The target is a NadR/Ttd14 AAA domain-containing protein from Polyporales.

Target sequence: MEKELDSGPYDCQGKVGQITDNGITVDGHVQYAYDRLVRAVFILGPSSSGKTTLCNALVEDLGLDRSRYVTEVARNVMKTHGFTRHDTDTFEMQHTIMMAQLRAEEAVLKRYSENIDFPLDILSDRSAIDPAVYAGTSTAAGAAERQKRLLNDPAFRAVLPLYQKSTFVQDWFEDDGVRSLEDPRVYNTHLFAVMEELGIPFVCIGEERKDIRDRVDFVRELLEQQRA

Starting minibinder sequence: MRPPRFQRRALALVDRIERSGRPISPELEPLVEEFKRRYSRAIRGALALIAEAEEAGDEELARAAEEYFEMLARGFYRLLDVVERRRAQ

Backbone model:
């Protein structure tokens, strides 16, 4: 018979995120976001410039505060950590990007909002799934094992319930002849397989919706369906 | 660094399941899922704290939050590993 320690009411002692004997006391923003439907949109796809165009149009159309727009995570990680194209096949680079992405997402989500007219809690150009997809597209030995390690990362697994309730959209893209890190069709093949394995629903915008207004409207329709 | 109460209890359960050598019983499934939810909340909270500390330039808090995150991550990895290995199917 072991007496359970008295934990008392769980609250924030002083500022958000103080470490206590009961674990991290998390701001009501983070705890509240878990307890209510988080309206999240993640734009999937290869490293083409098309995602940035859709994301910028969404920010403007929805009137989204840019502090709620996560972008450029991989580029910033490569700059600050000194990674280059030669590191793309490494677990270290992809894992560093995955962790940075998760931290950037949580930084946005910790912010409290009571305004139910607020159109979106977070818009992200890519997600923590993308580093695992990149790992799987590698032709170097061990690609599948590295991808499996990334998909089994405890921080990634901790966020999966949020991702499973989020809106994931792959935008239409056109190869513009600019060199990229990957073959877009190979990337998408791996991406779709990973999304299916994770049980995360997503939708693709086809080329029939080339006009940016139509693509924005499509995303808005998806958000309305999620509210239902 | 001292683990939180929920982690100590979760790891005690993991140790019992591993020592038993048997599949996780249906009576334990709700408890396992509850610990998974608590780990998810705690790890996301740790990530948010790291981000907050970095934004504030508080190197000591960031270092402590990173250490706490790593402790949680190790515990969650063990829980997930035992669940995968001891599922009846």

Every structure and binding outcome here is a prediction drawn from a computed model of the interface, not a measurement.

Do the substitutions leucine 31 to phenylalanine and tyrosine 77 to glutamine weaken predicted binding? The binder's Leu31, in helix 2, has no lasting contact with the target, while its Tyr77, in helix 3, rests against the target's Pro154.

Result: No, they strengthen it in the model, and this mutant becomes the best design so far. Phe31 stays clear of the target, and Gln77 still meets Pro154. The binder shifts, its Arg44 reaching the target's Val159 and its Arg41 losing a salt bridge to Asp35. Neither substitution can be credited alone.

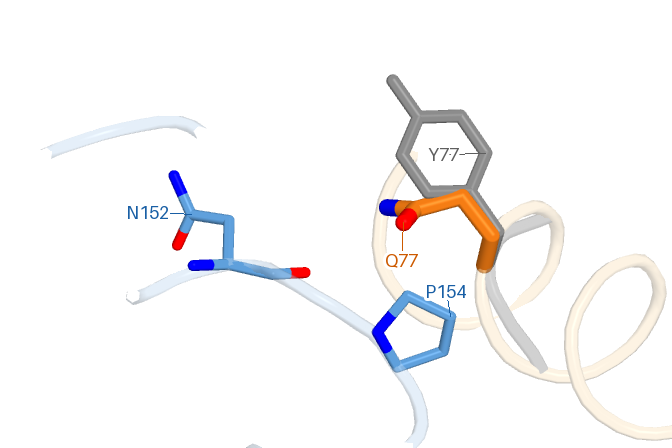
Tyrosine 77 to glutamine near the target's Asn152 and Pro154, with the old side chain gray, the new one orange and target residues blue. The close-ups each come from a single predicted structure, whose polar contacts are dashed; the description keeps to bonds found in a majority of the models.

Do arginine 41 to lysine and glutamate 54 to tyrosine, both in helix 2, make the modelled association less stable? The binder's Arg41 now lacks a steady partner, and its Glu54 only grazes the target's Arg103.

Result: Yes, it is predicted to be far less stable, with no reliable binding arrangement. Such sparse contacts do not explain the loss, and either substitution could be responsible.

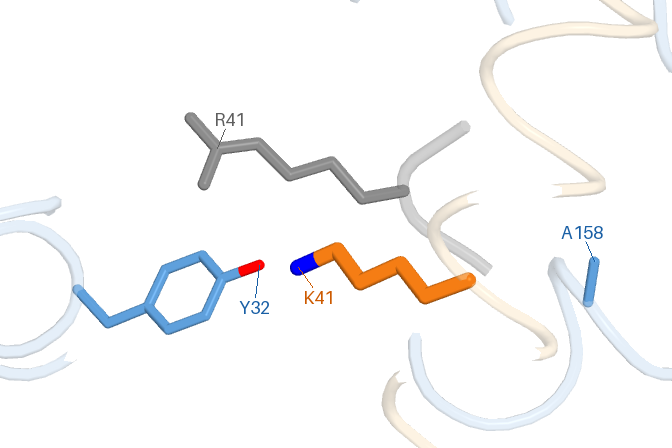
Arginine 41 to lysine, with the target's Tyr32 and Ala158.

Could serine 40 to isoleucine and alanine 48 to tryptophan cost the binder some of its predicted grip? In helix 2, Ser40 sits against the target's Ala158 and hydrogen-bonds to its backbone, while Ala48 lies against the target's Lys110.

Result: Yes, the computed grip loosens drastically, and the model cannot place the binder with confidence. Isoleucine has no hydroxyl for that hydrogen bond, and tryptophan may be too large for the space alanine fills.

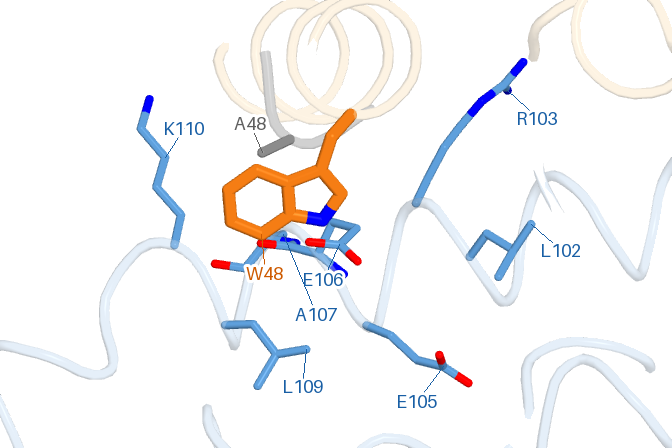
Alanine 48 to tryptophan among the target's Arg103, Glu106, Ala107 and Lys110.

Do serine 40 to phenylalanine and glutamine 77 to aspartate weaken predicted binding? Ser40 supplies the hydrogen bond to the target's Ala158, and Gln77 touches its Pro154.

Result: Yes, greatly, and no dependable complex is predicted. Both mutants at position 40 trade a small polar group for hydrophobic bulk, which suggests that serine matters. Each carries a second substitution, however, and here a charged aspartate may be a poor neighbor for proline's nonpolar ring.

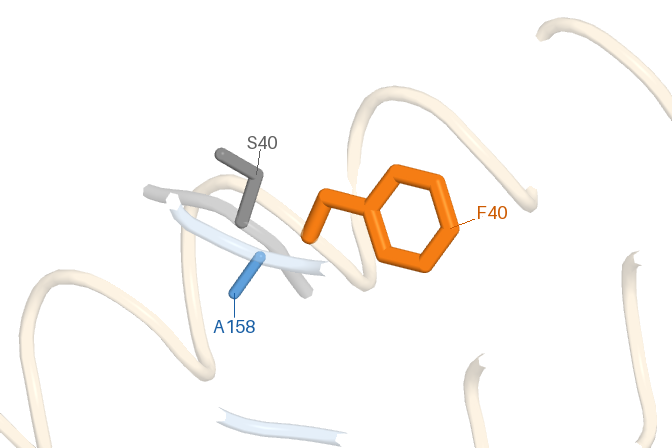
Serine 40 to phenylalanine beside the target's Ala158.

Do phenylalanine 31 to tyrosine and arginine 44 to leucine make the modelled association less stable? Phe31 is off the interface. Arg44, in helix 2, lies along the target's Glu106 and Val159 and forms a salt bridge with Glu106.

Result: Yes, predicted stability falls sharply, leaving no trustworthy arrangement. Leucine offers a nonpolar surface but cannot pair with glutamate, so it is the likelier cause, although this mutant cannot separate the two.

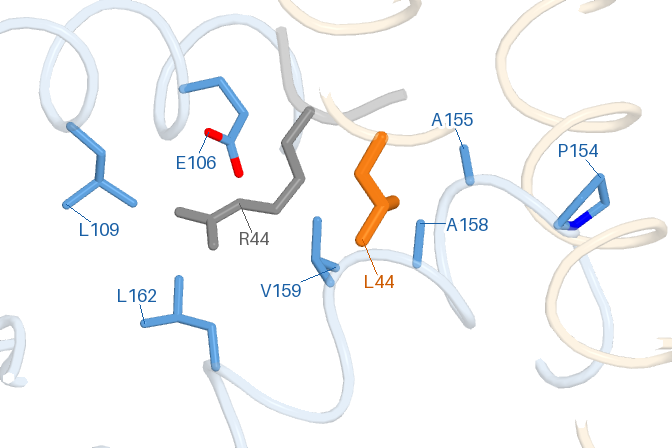
Arginine 44 to leucine near the target's Glu106, Val159 and Leu162.

Could glutamate 34 to leucine cost the binder some of its predicted grip? Glu34, in helix 2, has no regular contact with the target.

Result: No, the computed grip stays about as before, and the substitution is not kept. Leu34 finds no partner either, which probably explains the tolerance. The binder moves, and its Ala51 leaves the target's Ala107 at no evident cost.

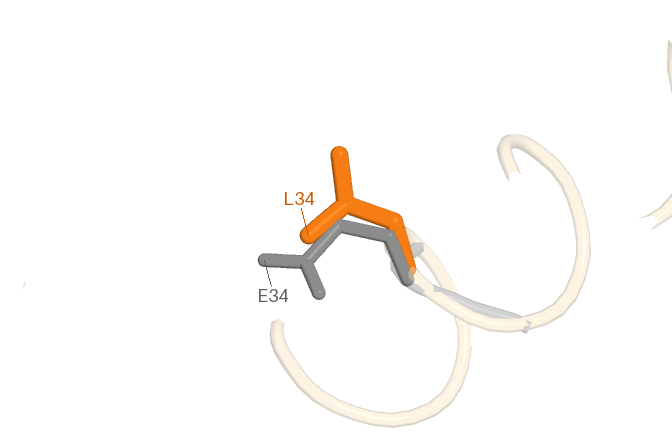
Glutamate 34 to leucine, with no target residue close enough to show.

Does arginine 44 to lysine weaken predicted binding? This substitution keeps the positive charge of the side chain that pairs with the target's Glu106 and touches Val159.

Result: Yes, severely, and the model finds no convincing fit. Charge alone is evidently not enough. Arginine reaches farther, and its flat guanidinium group can donate several hydrogen bonds to a carboxylate. Lysine and leucine both lack that reach and shape, which could account for both outcomes.

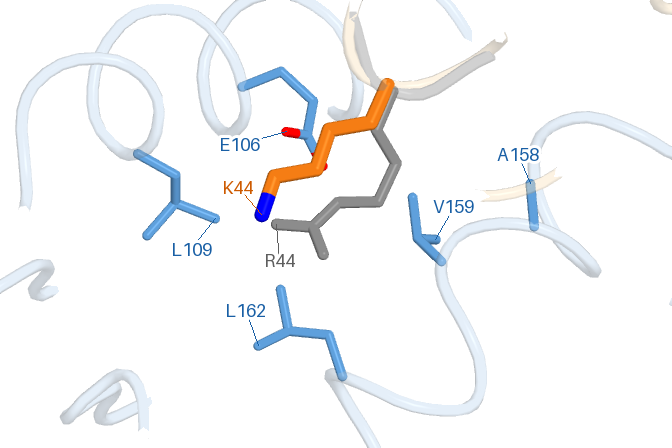
Arginine 44 to lysine near the target's Glu106, Val159 and Leu162.

Does glutamate 55 to methionine make the modelled association less stable? Glu55, in helix 2, forms a salt bridge with the target's Arg111.

Result: Yes, the association is predicted to be much less stable, and the binder's placement becomes uncertain. Methionine is long and flexible but uncharged, so the lost pairing with Arg111 is the likely reason.

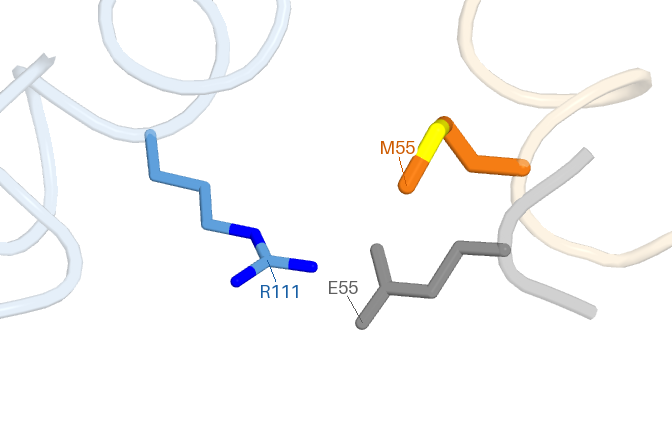
Glutamate 55 to methionine beside the target's Arg111.

Could phenylalanine 31 to tyrosine, on its own, cost the binder some of its predicted grip? Phe31 holds no steady contact with the target.

Result: No, the computed grip is much the same, and Phe31 stays. The binder repositions, but Tyr31 also remains off the interface. Since the added hydroxyl is tolerated, arginine 44 to leucine probably caused the large loss when the two came together.

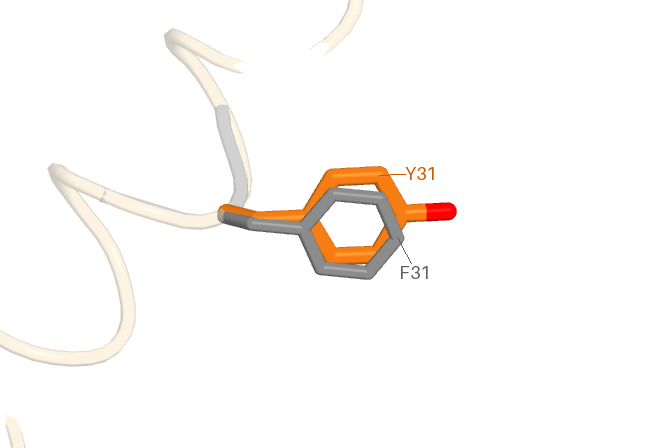
Phenylalanine 31 to tyrosine, with no target residue nearby.

Does arginine 41 to glutamine weaken predicted binding? In the best design so far, Arg41 has no persistent contact with the target.

Result: Yes, by a wide margin, and no credible complex is predicted. The current contacts do not explain this. Arg41 did touch the target's Tyr34 and pair with Asp35 in the starting design, so it may still help orient the binder. The earlier lysine mutant fits a need for arginine, though it also changed position 54.

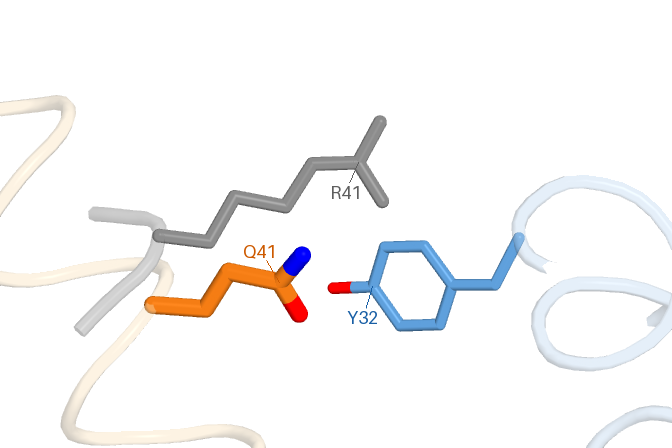
Arginine 41 to glutamine near the target's Tyr32.

Does glutamate 27 to methionine make the modelled association less stable? Glu27, in helix 2, makes no sustained contact with the target.

Result: No, it is predicted to be more stable, and this mutant is now the best design so far. Met27 has no steady partner either, but the binder settles differently: its Leu47 gains the target's Leu102, and its Ala51 moves from Ala107 to Arg103. The benefit seems indirect, perhaps through better seating of helix 2.

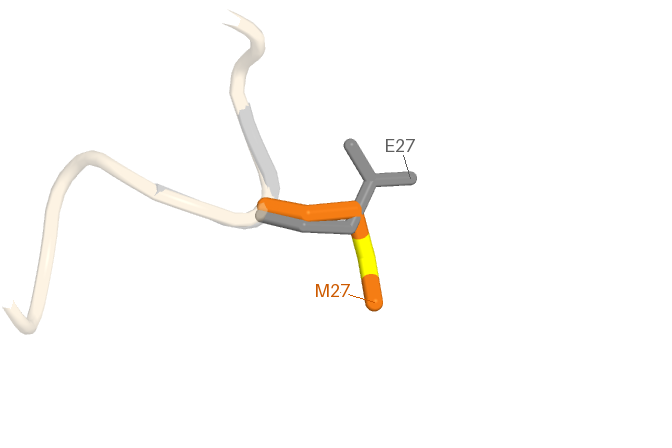
Glutamate 27 to methionine, with no target residue within close range.

Could phenylalanine 6 to arginine and glutamate 66 to tryptophan cost the binder some of its predicted grip? Phe6, in helix 1, just brushes the target's Asp6 and Asp21. Glu66, in helix 3, forms a salt bridge with the target's Arg103.

Result: Yes, the computed grip loosens. Arg6 meets the target's Asn22, Trp66 lies against Met99 and Arg103, and the binder's Phe69 also reaches Met99. But the salt bridge is gone, and in the shifted complex the binder's Leu47 loses Leu102. The new packing may not repay those losses, though neither substitution is isolated.

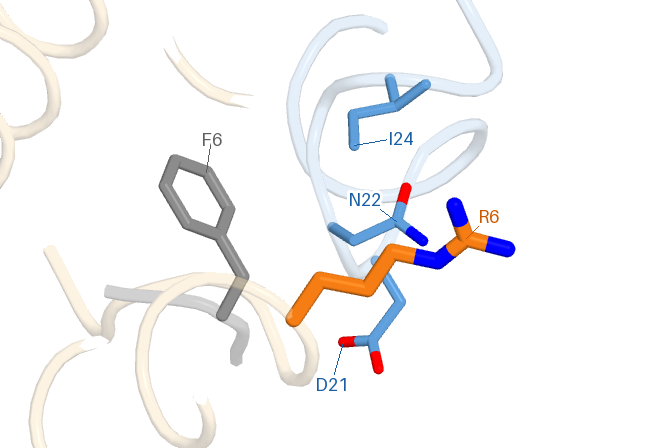
Phenylalanine 6 to arginine near the target's Asp21, Asn22 and Ile24.

Does proline 3 to glutamate weaken predicted binding? Pro3, in a loop at the binder's N-terminus, only skims the target's Asp6.

Result: No, binding looks unaffected in the model, and the substitution is dropped. The binder shifts and Glu3 has no stable contact, so its charge may be too distant from Asp6 to be repelled.

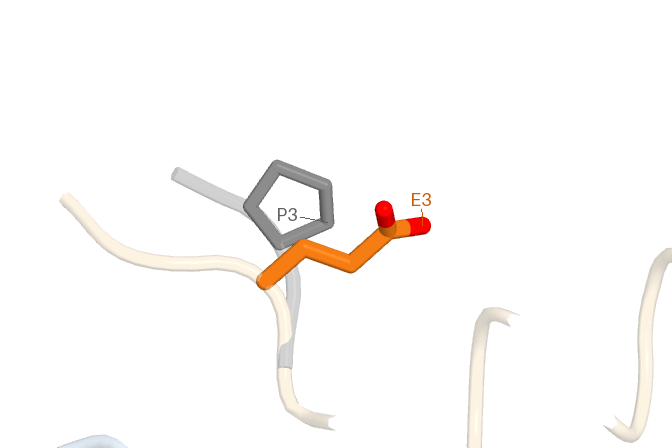
Proline 3 to glutamate, with no target residue close by.

Does proline 3 to lysine make the modelled association less stable? Here a positive charge replaces the ring that lightly touches the target's Asp6.

Result: No, predicted stability is about the same, and Pro3 remains. The binder again shifts, and Lys3 forms no lasting pair with Asp6. With opposite charges both tolerated, this position probably contributes little.

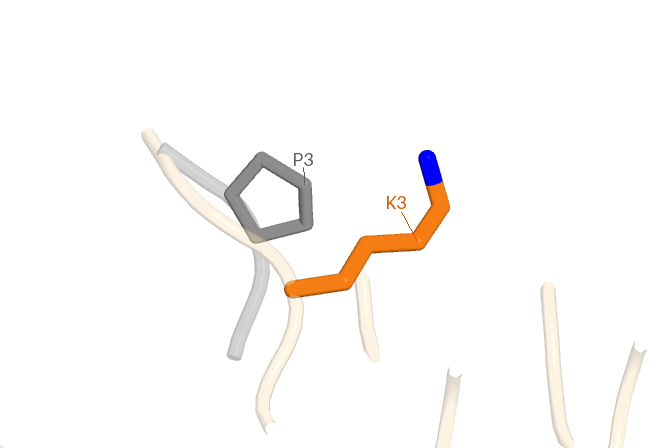
Proline 3 to lysine, with no target residue near enough to draw.

Could phenylalanine 6 to tryptophan cost the binder some of its predicted grip? Phe6 makes only glancing contact with the target's Asp6 and Asp21.

Result: No, the computed grip hardly changes, and the mutant is set aside. The binder adjusts and Trp6 rests on the target's Leu5, but this contact appears too peripheral to help.

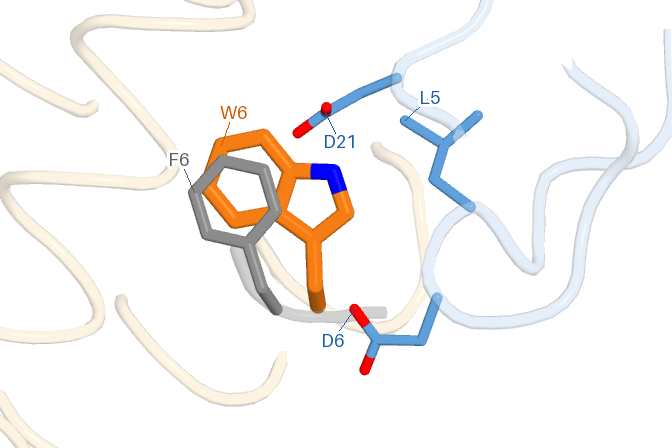
Phenylalanine 6 to tryptophan near the target's Leu5, Asp6 and Asp21.

Do arginine 38 to lysine and glutamine 77 to glutamate weaken predicted binding? Arg38, in helix 2, has no steady partner, while Gln77 lies against the target's Pro154.

Result: Yes, heavily, in the model. Neither new side chain holds a contact, and as the binder moves, its Arg44, Leu47 and Ala48 lose the target's Val159, Leu102 and Lys110, respectively. Both mutants with an acid at position 77 fare badly, hinting that negative charge is unwelcome there, but each has a second substitution.

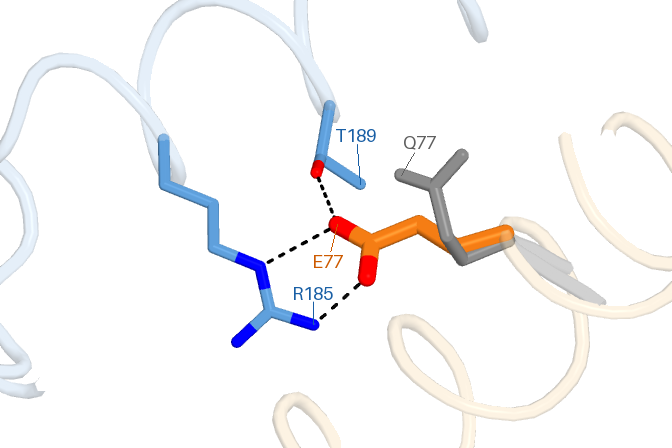
Glutamine 77 to glutamate, with the target's Arg185 and Thr189.

The best design overall carries glutamate 27 to methionine, leucine 31 to phenylalanine and tyrosine 77 to glutamine. It is predicted to bind far better than the starting design, with a confidently modelled interface.

Final sequence: MRPPRFQRRALALVDRIERSGRPISPMLEPFVEEFKRRYSRAIRGALALIAEAEEAGDEELARAAEEYFEMLARGFQRLLDVVERRRAQ

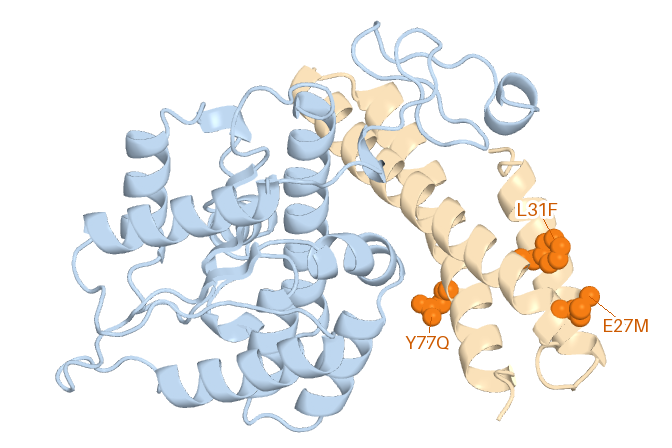
The final complex, with the target pale blue, the binder pale orange and the side chains that differ from the start as orange spheres.

The predictions favor a binder whose helices 2 and 3 cover the target's helical surface from Leu102 to Arg111 and from Pro154 to Leu162. Charge pairing is central. The clearest preferences are arginine at binder position 44, facing the target's Glu106, and glutamate at 55, facing Arg111. Arg41 also appears important despite lacking a steady contact. The binder's Glu66 pairs with Arg103, with less direct evidence of its value, and its Glu52 pairs with Lys110 but is untested.

Around these pairs, the models show nonpolar packing that no single substitution tests: the binder's Leu47, Ile50 and Ala51 around the target's Arg103, and its Ile43, Phe69, Ala73, Phe76 and Leu80 along Pro154 to Ala158. Paired substitutions tentatively favor a small hydrogen-bond donor at binder position 40, a small side chain at 48 and an uncharged one at 77. Positions 27 and 31 lie off the interface, where methionine and an aromatic ring accompany the best predicted binding, while the single substitutions at 3, 6 and 34 make little difference. The predictions argue against replacing Arg41 or Arg44, trading salt bridges for hydrophobic side chains and, less firmly, adding bulk at 40 or 48 or an acid at 77.